# Antibody replacements at the surface of a RidA family protein

Target, a RidA family protein from Bacillales: MRKVINTENTPNAVGPYSDAVRVGNLLVCGGQGPIDPVTQRVYSGEFEQEVRITMNNLKAAVEAGGSSMENLVKVNVYLTDINDFESFGKVYREFFKDRYNMPTRVLCQVAGLWGGIRVEVEALAYVED

Starting antibody Fv: VH: QVQLQQSGAELVRPGTSVKVSCKASGYDFTDLIIQWIKQRPGQGLEWIGVIFEGYNFIDYNANFKGKATLTADKSSSIVYMQLSSLTSDDSAVYFCARIPRPGQSEFDYWGQGTTLTVSS VL: DVVMTQTPLSLPVSLGDQASISCSSSQSLLSLNGDNQLHWYLQKPGQSPKLLIYKASNRASGVPDRFSGSGSGTYFTLKISRVEAEDLGVYFCSQISLTSSTFGGGTKLEIK

Folding the sequences together gives this model.
Amino acid sequence: MRKVINTENTPNAVGPYSDAVRVGNLLVCGGQGPIDPVTQRVYSGEFEQEVRITMNNLKAAVEAGGSSMENLVKVNVYLTDINDFESFGKVYREFFKDRYNMPTRVLCQVAGLWGGIRVEVEALAYVED
Amino acid sequence: QVQLQQSGAELVRPGTSVKVSCKASGYDFTDLIIQWIKQRPGQGLEWIGVIFEGYNFIDYNANFKGKATLTADKSSSIVYMQLSSLTSDDSAVYFCARIPRPGQSEFDYWGQGTTLTVSS
Amino acid sequence: DVVMTQTPLSLPVSLGDQASISCSSSQSLLSLNGDNQLHWYLQKPGQSPKLLIYKASNRASGVPDRFSGSGSGTYFTLKISRVEAEDLGVYFCSQISLTSSTFGGGTKLEIK
Repeated sequence: MRKVINTENTPNAVGPYSDAVRVGNLLVCGGQGPIDPVTQRVYSGEFEQEVRITMNNLKAAVEAGGSSMENLVKVNVYLTDINDFESFGKVYREFFKDRYNMPTRVLCQVAGLWGGIRVEVEALAYVED
Repeated sequence: QVQLQQSGAELVRPGTSVKVSCKASGYDFTDLIIQWIKQRPGQGLEWIGVIFEGYNFIDYNANFKGKATLTADKSSSIVYMQLSSLTSDDSAVYFCARIPRPGQSEFDYWGQGTTLTVSS
Repeated sequence: DVVMTQTPLSLPVSLGDQASISCSSSQSLLSLNGDNQLHWYLQKPGQSPKLLIYKASNRASGVPDRFSGSGSGTYFTLKISRVEAEDLGVYFCSQISLTSSTFGGGTKLEIK
């Protein structure tokens, strides 16, 4: 069964899309960026703080969909500058308890992201019955 | 009924530390977002920092890094602010205020304030 | 940081007068969902600030309809259509975010 997930615990979707969509035991999480969850405006500041806000927004969407960070299957990471790879990774690993139970990941540089943001992540997660 | 109850007034000596509490009650604590605000006599409002339990997130105004330390006890819904190395410039009323939930940015409830006097 | 500039700093009025207070921000306060994240507070002598207007134009619970807020983006106005004695105090505008909050310098509303 297909179920749309929208939550007040993350920045509201600002376009024609959902925060996440659940299909059976699969949760498809839409892209999350460094959107201040309080103001729902783009946060621009220290890059590691942008990543922390981004990863927390992802975590909140995943949890709203009935899954957890430990049940992530795949994460796609989009950076506007590949030289931020190390700074991204530093914050990213804080969100996982077991380094031997990490989701698969692709990280690449893109030509640009909406709103002038420097980082965006999306994920697939497993939902237990 | 939502309430933010702060600990009582403090009279302390320079060079010491003080810890102020802010207990939140009367609402769901799944997204506890508390900010701390300083007001010197006859002056405006100055932001100290924030604690957002749902994000495991704490941040500070640059002017208060090293001065203020925010902690929380999630099980009791109490947020603490410790001020260290006190001077007369730290004499002020300190407020905690809550942001009701993600997607809202207003302070809908404020604590009653804690007056700190650092005697010289 | 977002700089909040509030005018006037002092506003003496007679009872029954209309009062107007302005607030500007160094950056747009318009959120991605179209809300203006600008808030007004009243602090009466010896009290905590209390929310008056949120998201530029919405009155908080229990706030009389003589208070109205307007504006968008970087410029906002609070109006009191008929000032009463209970309205005296200091008015603050604010923007409040997860990582930074800033306040206008305050407007002291005084009865002449």

The target site combines a loop running from Ile35 to Tyr43 with a helical face bearing Gln49, Arg52, Ile53 and Asn56. Antibody residues are marked VH or VL and numbered sequentially along each chain; unmarked residues are the target's. All structures and outcomes here are model predictions, untested by experiment. Each round is compared with the baseline, the best design so far.

## CDR-H2 and the third loops

Round 1: what does VH Tyr55Trp/Ser105Tyr do?

Result: The modelled interface improves, and both replacements enter the baseline. VH Trp55 keeps the contacts with Pro37 and Asn56, gives up a hydrogen bond to Asn57 and reaches Ile53. VH Tyr105 hydrogen-bonds to the backbone of Val38, against which the serine rested. This round cannot apportion the credit.

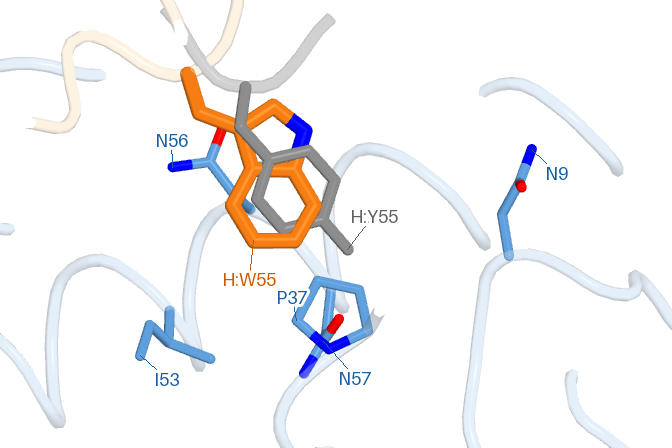
VH Tyr55Trp near Pro37, Ile53, Asn56 and Asn57, with the old side chain gray, the new one orange and target residues blue. The close-ups each come from a single predicted structure, whose polar contacts are dashed; some don't hold up in repeat predictions, and the text doesn't count them.

Round 2: how does VH Trp55His fare?

Result: It ranks far worse and is dropped. The model cannot place the antibody reliably. Histidine is smaller and more polar than tryptophan, so it probably covers nonpolar Pro37 and Ile53 poorly.

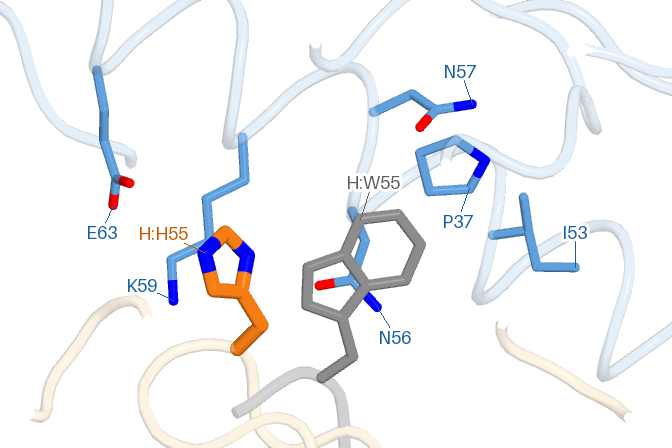
VH Trp55His near Pro37, Ile53 and Asn56.

Round 3: what about VH Gly54Phe with VL Ile96Val?

Result: The pair is predicted to be very harmful and is discarded, with no dependable pose emerging. VH Gly54 only grazed Asn56, as VL Ile96 did Val38 and Thr39. A ring may not fit where glycine stood, but neither replacement is tested alone.

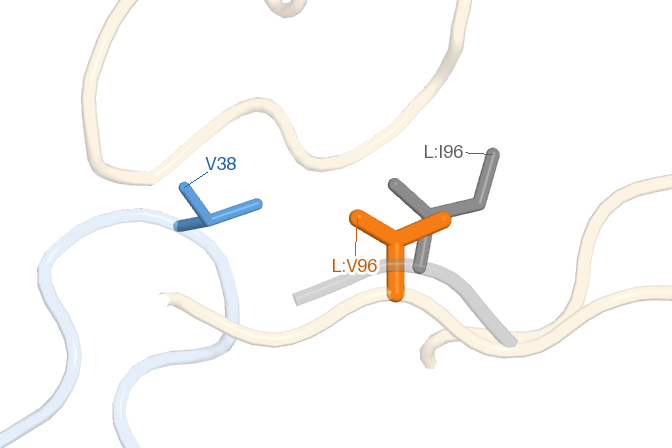
VL Ile96Val near Val38, with the variant overlaid on the earlier pose.

## CDR-H3 and CDR-L1

Round 4: what follows from VH Arg101Leu with VL Leu30Val?

Result: The pair is predicted to be harmless but brings no gain, so the baseline stands. VH Leu101 trades a hydrogen bond to Asn9 for nonpolar contact with Pro37, while VH Tyr105 loses its bond to Val38. VL Val30 stays at the fringe of Arg41. Gains and losses may cancel.

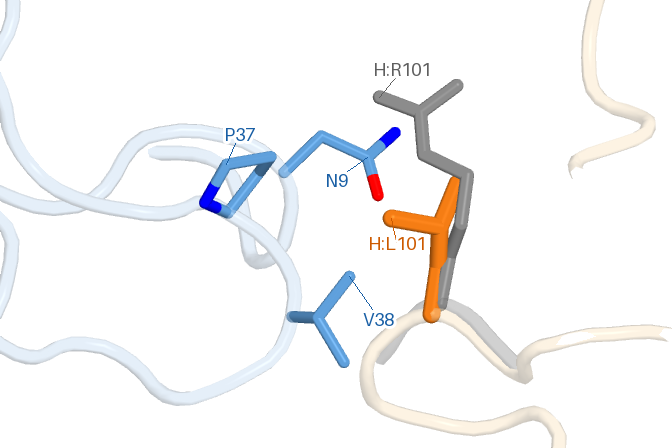
VH Arg101Leu near Asn9, Pro37 and Val38.

Round 5: how does VH Pro102Ala with VL Gln37Val compare?

Result: It outperforms the baseline in silico and replaces it. VH Pro102 lay against Glu8; the alanine meets Gln40 and forms a backbone-to-backbone hydrogen bond with Pro37. Removing proline frees the backbone and supplies an amide hydrogen, which may permit this. VL Val37 retains contact with Thr39 and could also contribute.

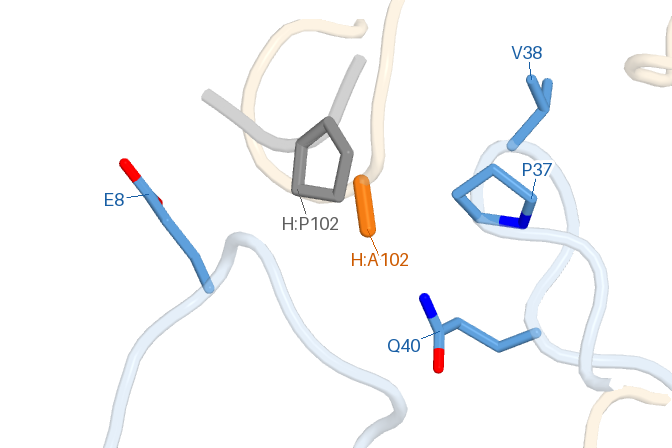
VH Pro102Ala near Glu8, Pro37 and Gln40.

Round 6: what is the effect of VH Tyr105Phe with VL Leu32Gln?

Result: The pair is expected to hurt and is not kept. VH Phe105 touches Val38 but lacks the hydroxyl for a hydrogen bond. VL Gln32 keeps the backbone bond to Gln40 and the contact with Trp114, but loses Ile35, a better partner for leucine than for a polar amide. Either loss could matter.

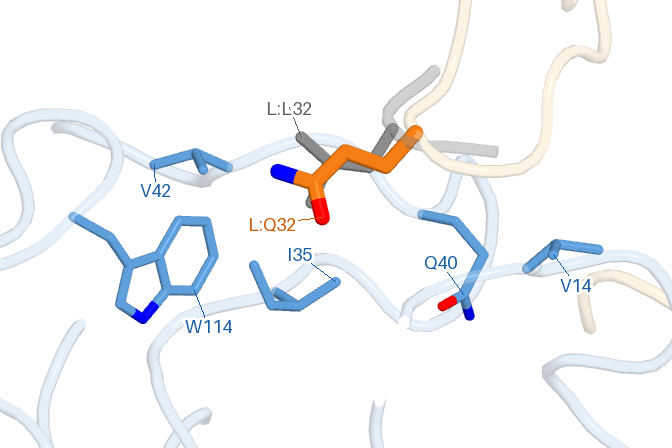
VL Leu32Gln near Ile35, Gln40 and Trp114.

## Around Tyr43 and Arg41

Round 7: what happens with VL Thr99Ser?

Result: It is predicted to be helpful and joins the baseline. Both residues lie against Tyr43, but now VH Phe57 reaches that ring too, and the backbones of VH Asn56 and VH Ile58 hydrogen-bond to Arg52 and Gln49, respectively. Removing a methyl group may let CDR-H2 settle closer.

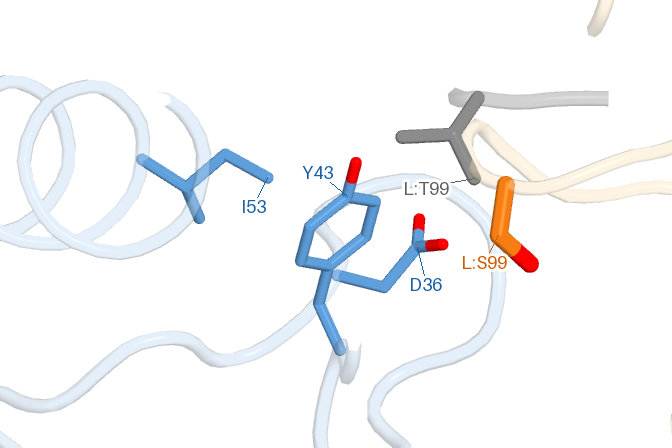
VL Thr99Ser near Asp36, Tyr43 and Ile53.

Round 8: where does VH Trp55His/Phe57Tyr rank?

Result: It ranks far worse and is rejected. No trustworthy pose shows what becomes of VH Phe57's contacts with Tyr43, Gln49, Arg52 and Ile53. The histidine alone had a similar effect in round 2, so the tyrosine cannot be judged.

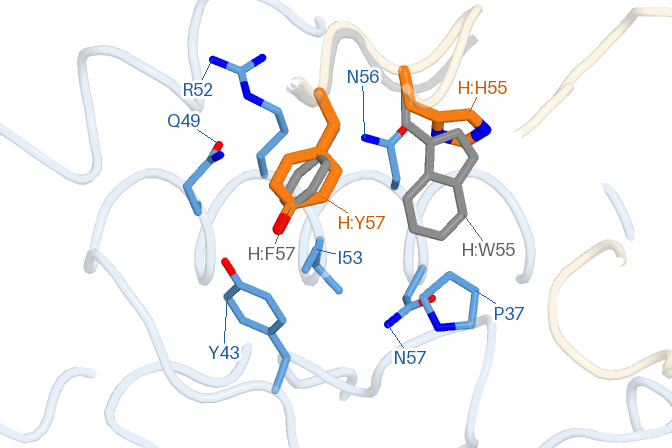
VH Trp55His/Phe57Tyr near Pro37, Tyr43, Arg52 and Ile53, overlaid on the earlier pose.

Round 9: what does VL Ser31Thr change?

Result: The modelled interface deteriorates, so serine stays. The side chain moves from Gln40 to Arg41, and VL Leu32 loses Ile35 and its backbone bond to Gln40. The backbone bond to Arg41 passes from VL Leu29 to VL Ser28. The added branch seems to shift CDR-L1.

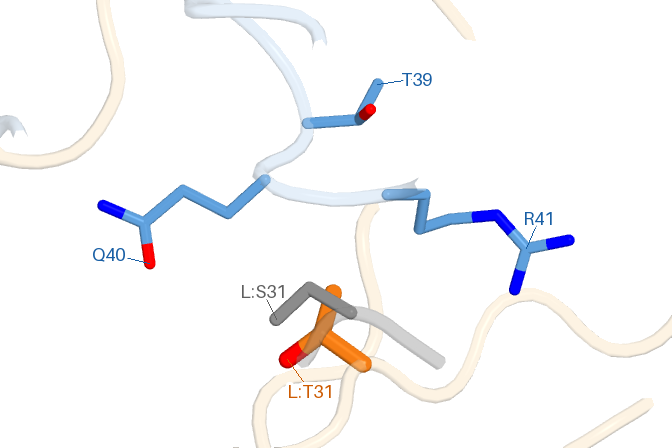
VL Ser31Thr near Thr39, Gln40 and Arg41.

Round 10: how does VL Ser28Phe/Ser99Thr perform?

Result: It underperforms badly in silico and is set aside. VL Phe28, at a formerly marginal position, takes over VL Leu29's backbone bond to Arg41. VL Thr99 still touches Tyr43, but VH Phe57 loses that contact and VH Asn56 its bond to Arg52. Reversing round 7 probably explains part of the decline.

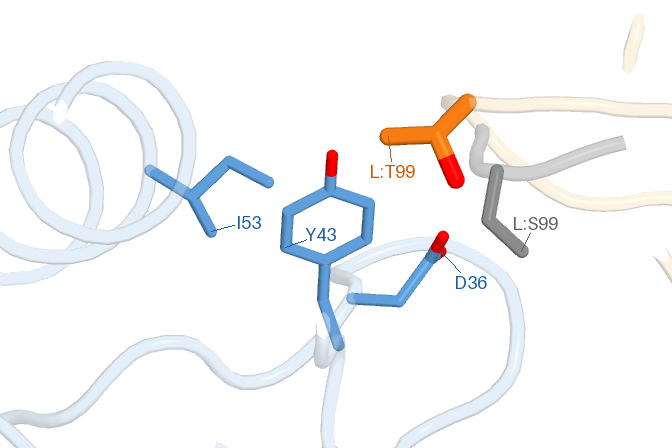
VL Ser99Thr near Asp36, Tyr43 and Ile53.

## CDR-H2 beside the target helix

Round 11: what comes of VH Asn56Val?

Result: It ranks worse, and asparagine remains. The backbone bond to Arg52 gives way to a glancing contact, and VH Phe57 also leaves Arg52. Asparagine tolerates turn conformations that branched valine disfavors, so the loop's shape may be the cause.

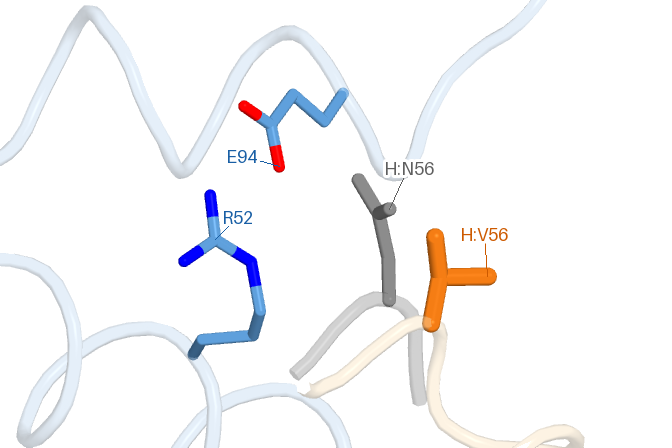
VH Asn56Val near Arg52 and Glu94.

Round 12: what if VH Trp55Tyr restores the starting residue?

Result: The reversal is predicted to be harmful, so tryptophan stays. Tyrosine still meets Pro37, Ile53 and Asn56 and adds a hydrogen bond to Asn57. VH Arg101 gains contact with Asn9, while VH Tyr105 packs less against Val38. The contacts alone do not explain the ranking; tryptophan's broader ring may fill the space better.

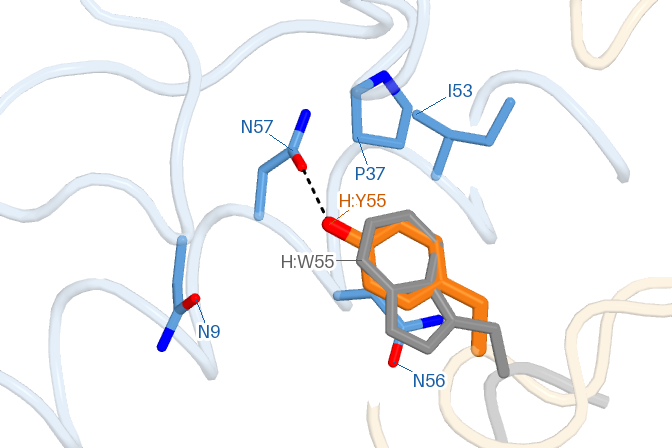
VH Trp55Tyr near Pro37, Ile53, Asn56 and Asn57.

## CDR-L1, CDR-L3 and CDR-H2 across the site

Round 13: how does VL Leu30Tyr/Ser97Tyr turn out?

Result: The modelled interface deteriorates sharply, and neither replacement is kept. VL Tyr30 remains peripheral. Where serine made only slight contact, VL Tyr97 presses on Thr39 and Arg41 and hydrogen-bonds to the latter. However, VL Leu29 and VL Gln95 lose their bonds to Arg41, suggesting that the new bulk displaces better partners.

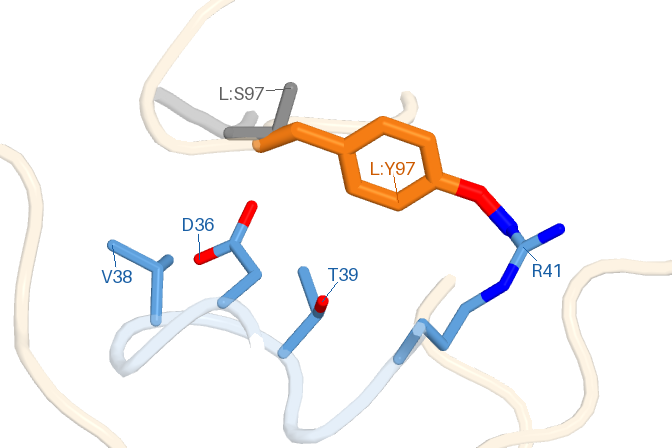
VL Ser97Tyr near Val38, Thr39 and Arg41.

Round 14: what does VH Phe57Pro do?

Result: It is expected to hurt greatly and is dropped. The ring spanned Tyr43, Gln49, Arg52 and Ile53, whereas proline just brushes Arg52. VH Trp55 and VH Asn56 also lose their backbone bonds to the helix. Proline probably both leaves a gap and distorts the loop.

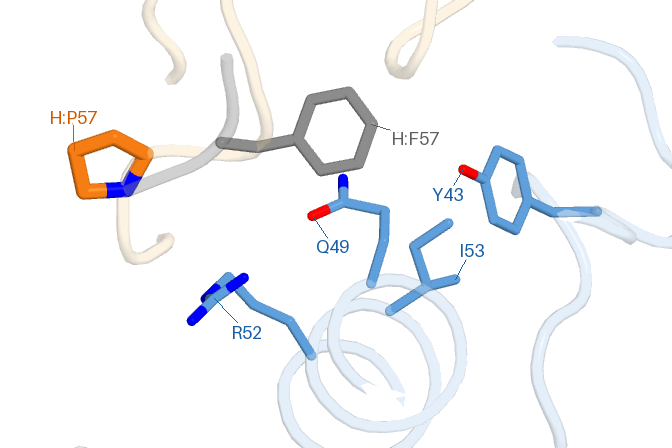
VH Phe57Pro near Tyr43, Gln49, Arg52 and Ile53.

Round 15: what about VH Asp59Ser with VL Leu98Lys?

Result: The pair ranks far worse and is discarded; its placement is too uncertain to read. VH Asp59 was marginal, but VL Leu98 nestled among Asp36, Pro37, Val38, Tyr43 and Ile53. Burying a charge in that largely nonpolar patch is a plausible, though unisolated, cause.

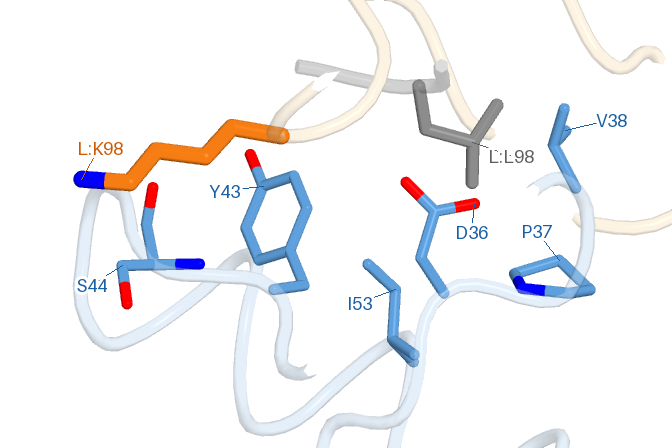
VL Leu98Lys near Pro37, Val38, Tyr43 and Ile53, overlaid on the earlier pose.

Round 16: how does VL Leu32Thr/Asn33Gln fare?

Result: It underperforms in silico, leaving the baseline unchanged. VL Thr32 hydrogen-bonds to the Gln40 backbone but loses leucine's packing with Pro11, Ile35 and Trp114. VL Gln33 rests on Val14 and Gln40, where asparagine made only light contacts. These gains apparently do not repay the lost nonpolar surface.

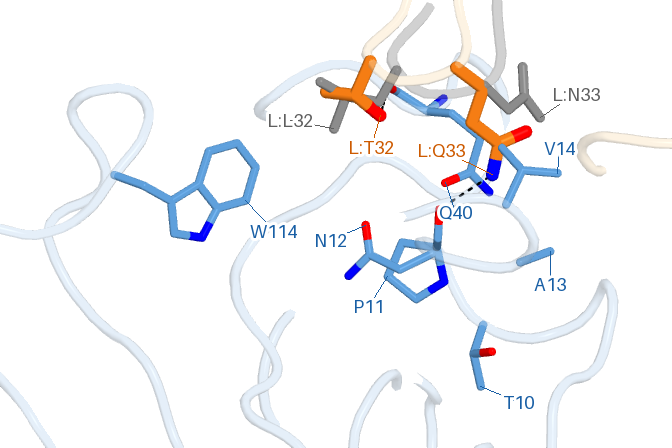
VL Leu32Thr/Asn33Gln near Pro11, Val14, Gln40 and Trp114.

Round 17: what is the effect of VH Asp59Tyr with VL Leu98Ala?

Result: The pair is predicted to be very harmful and is rejected. VH Tyr59 remains marginal. VL Ala98 keeps the backbone bond to Asp36 and touches Pro37, but no longer reaches Val38, Tyr43 or Ile53. The emptied space is a likely cause, although VH position 59 changes too.

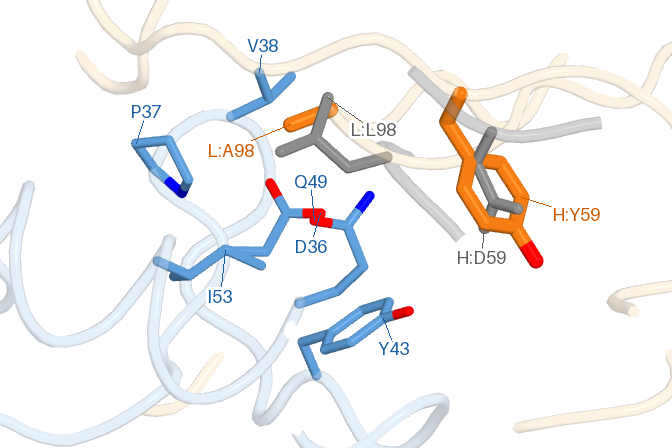
VL Leu98Ala and VH Asp59Tyr near Pro37, Val38, Tyr43 and Ile53.

## The whole interface

The best design is the round 7 baseline, carrying VH Tyr55Trp/Pro102Ala/Ser105Tyr and VL Gln37Val/Thr99Ser. It ranks far better than the start, and its interface is predicted with confidence.

Final sequences: VH: QVQLQQSGAELVRPGTSVKVSCKASGYDFTDLIIQWIKQRPGQGLEWIGVIFEGWNFIDYNANFKGKATLTADKSSSIVYMQLSSLTSDDSAVYFCARIPRAGQYEFDYWGQGTTLTVSS VL: DVVMTQTPLSLPVSLGDQASISCSSSQSLLSLNGDNVLHWYLQKPGQSPKLLIYKASNRASGVPDRFSGSGSGTYFTLKISRVEAEDLGVYFCSQISLSSSTFGGGTKLEIK

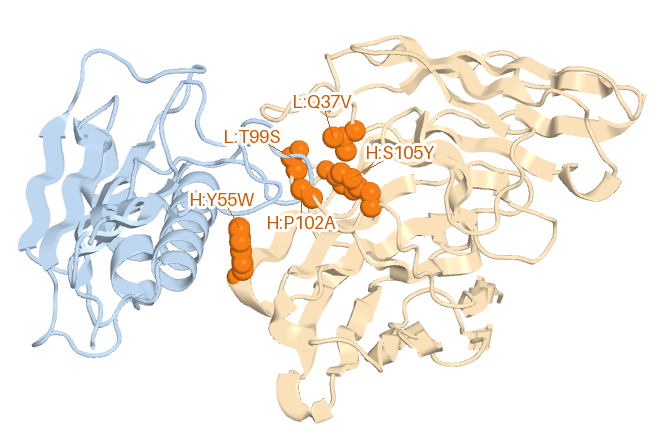
The final complex, with the target pale blue, the antibody pale orange and side chains that differ from the start as orange spheres.

The predictions favor large nonpolar side chains over the patch around Pro37, Tyr43 and Ile53: tryptophan at VH 55, phenylalanine at VH 57 and, on evidence from paired replacements, leucine at VL 98. Paired replacements also support leucine at VL 32 against Ile35 and Trp114, and alanine at VH 102 and tyrosine at VH 105 for hydrogen bonds to the target's backbone.

Small serines are favored at VL 31 and VL 99, and asparagine at VH 56, apparently because they let the loops keep their backbone bonds to Gln40 and Arg52. The predictions argue against shrinking the nonpolar anchors or making them polar, putting proline at VH 57, and crowding Arg41 with new aromatic rings. An extra hydrogen bond is no sure gain when it disturbs the fit nearby.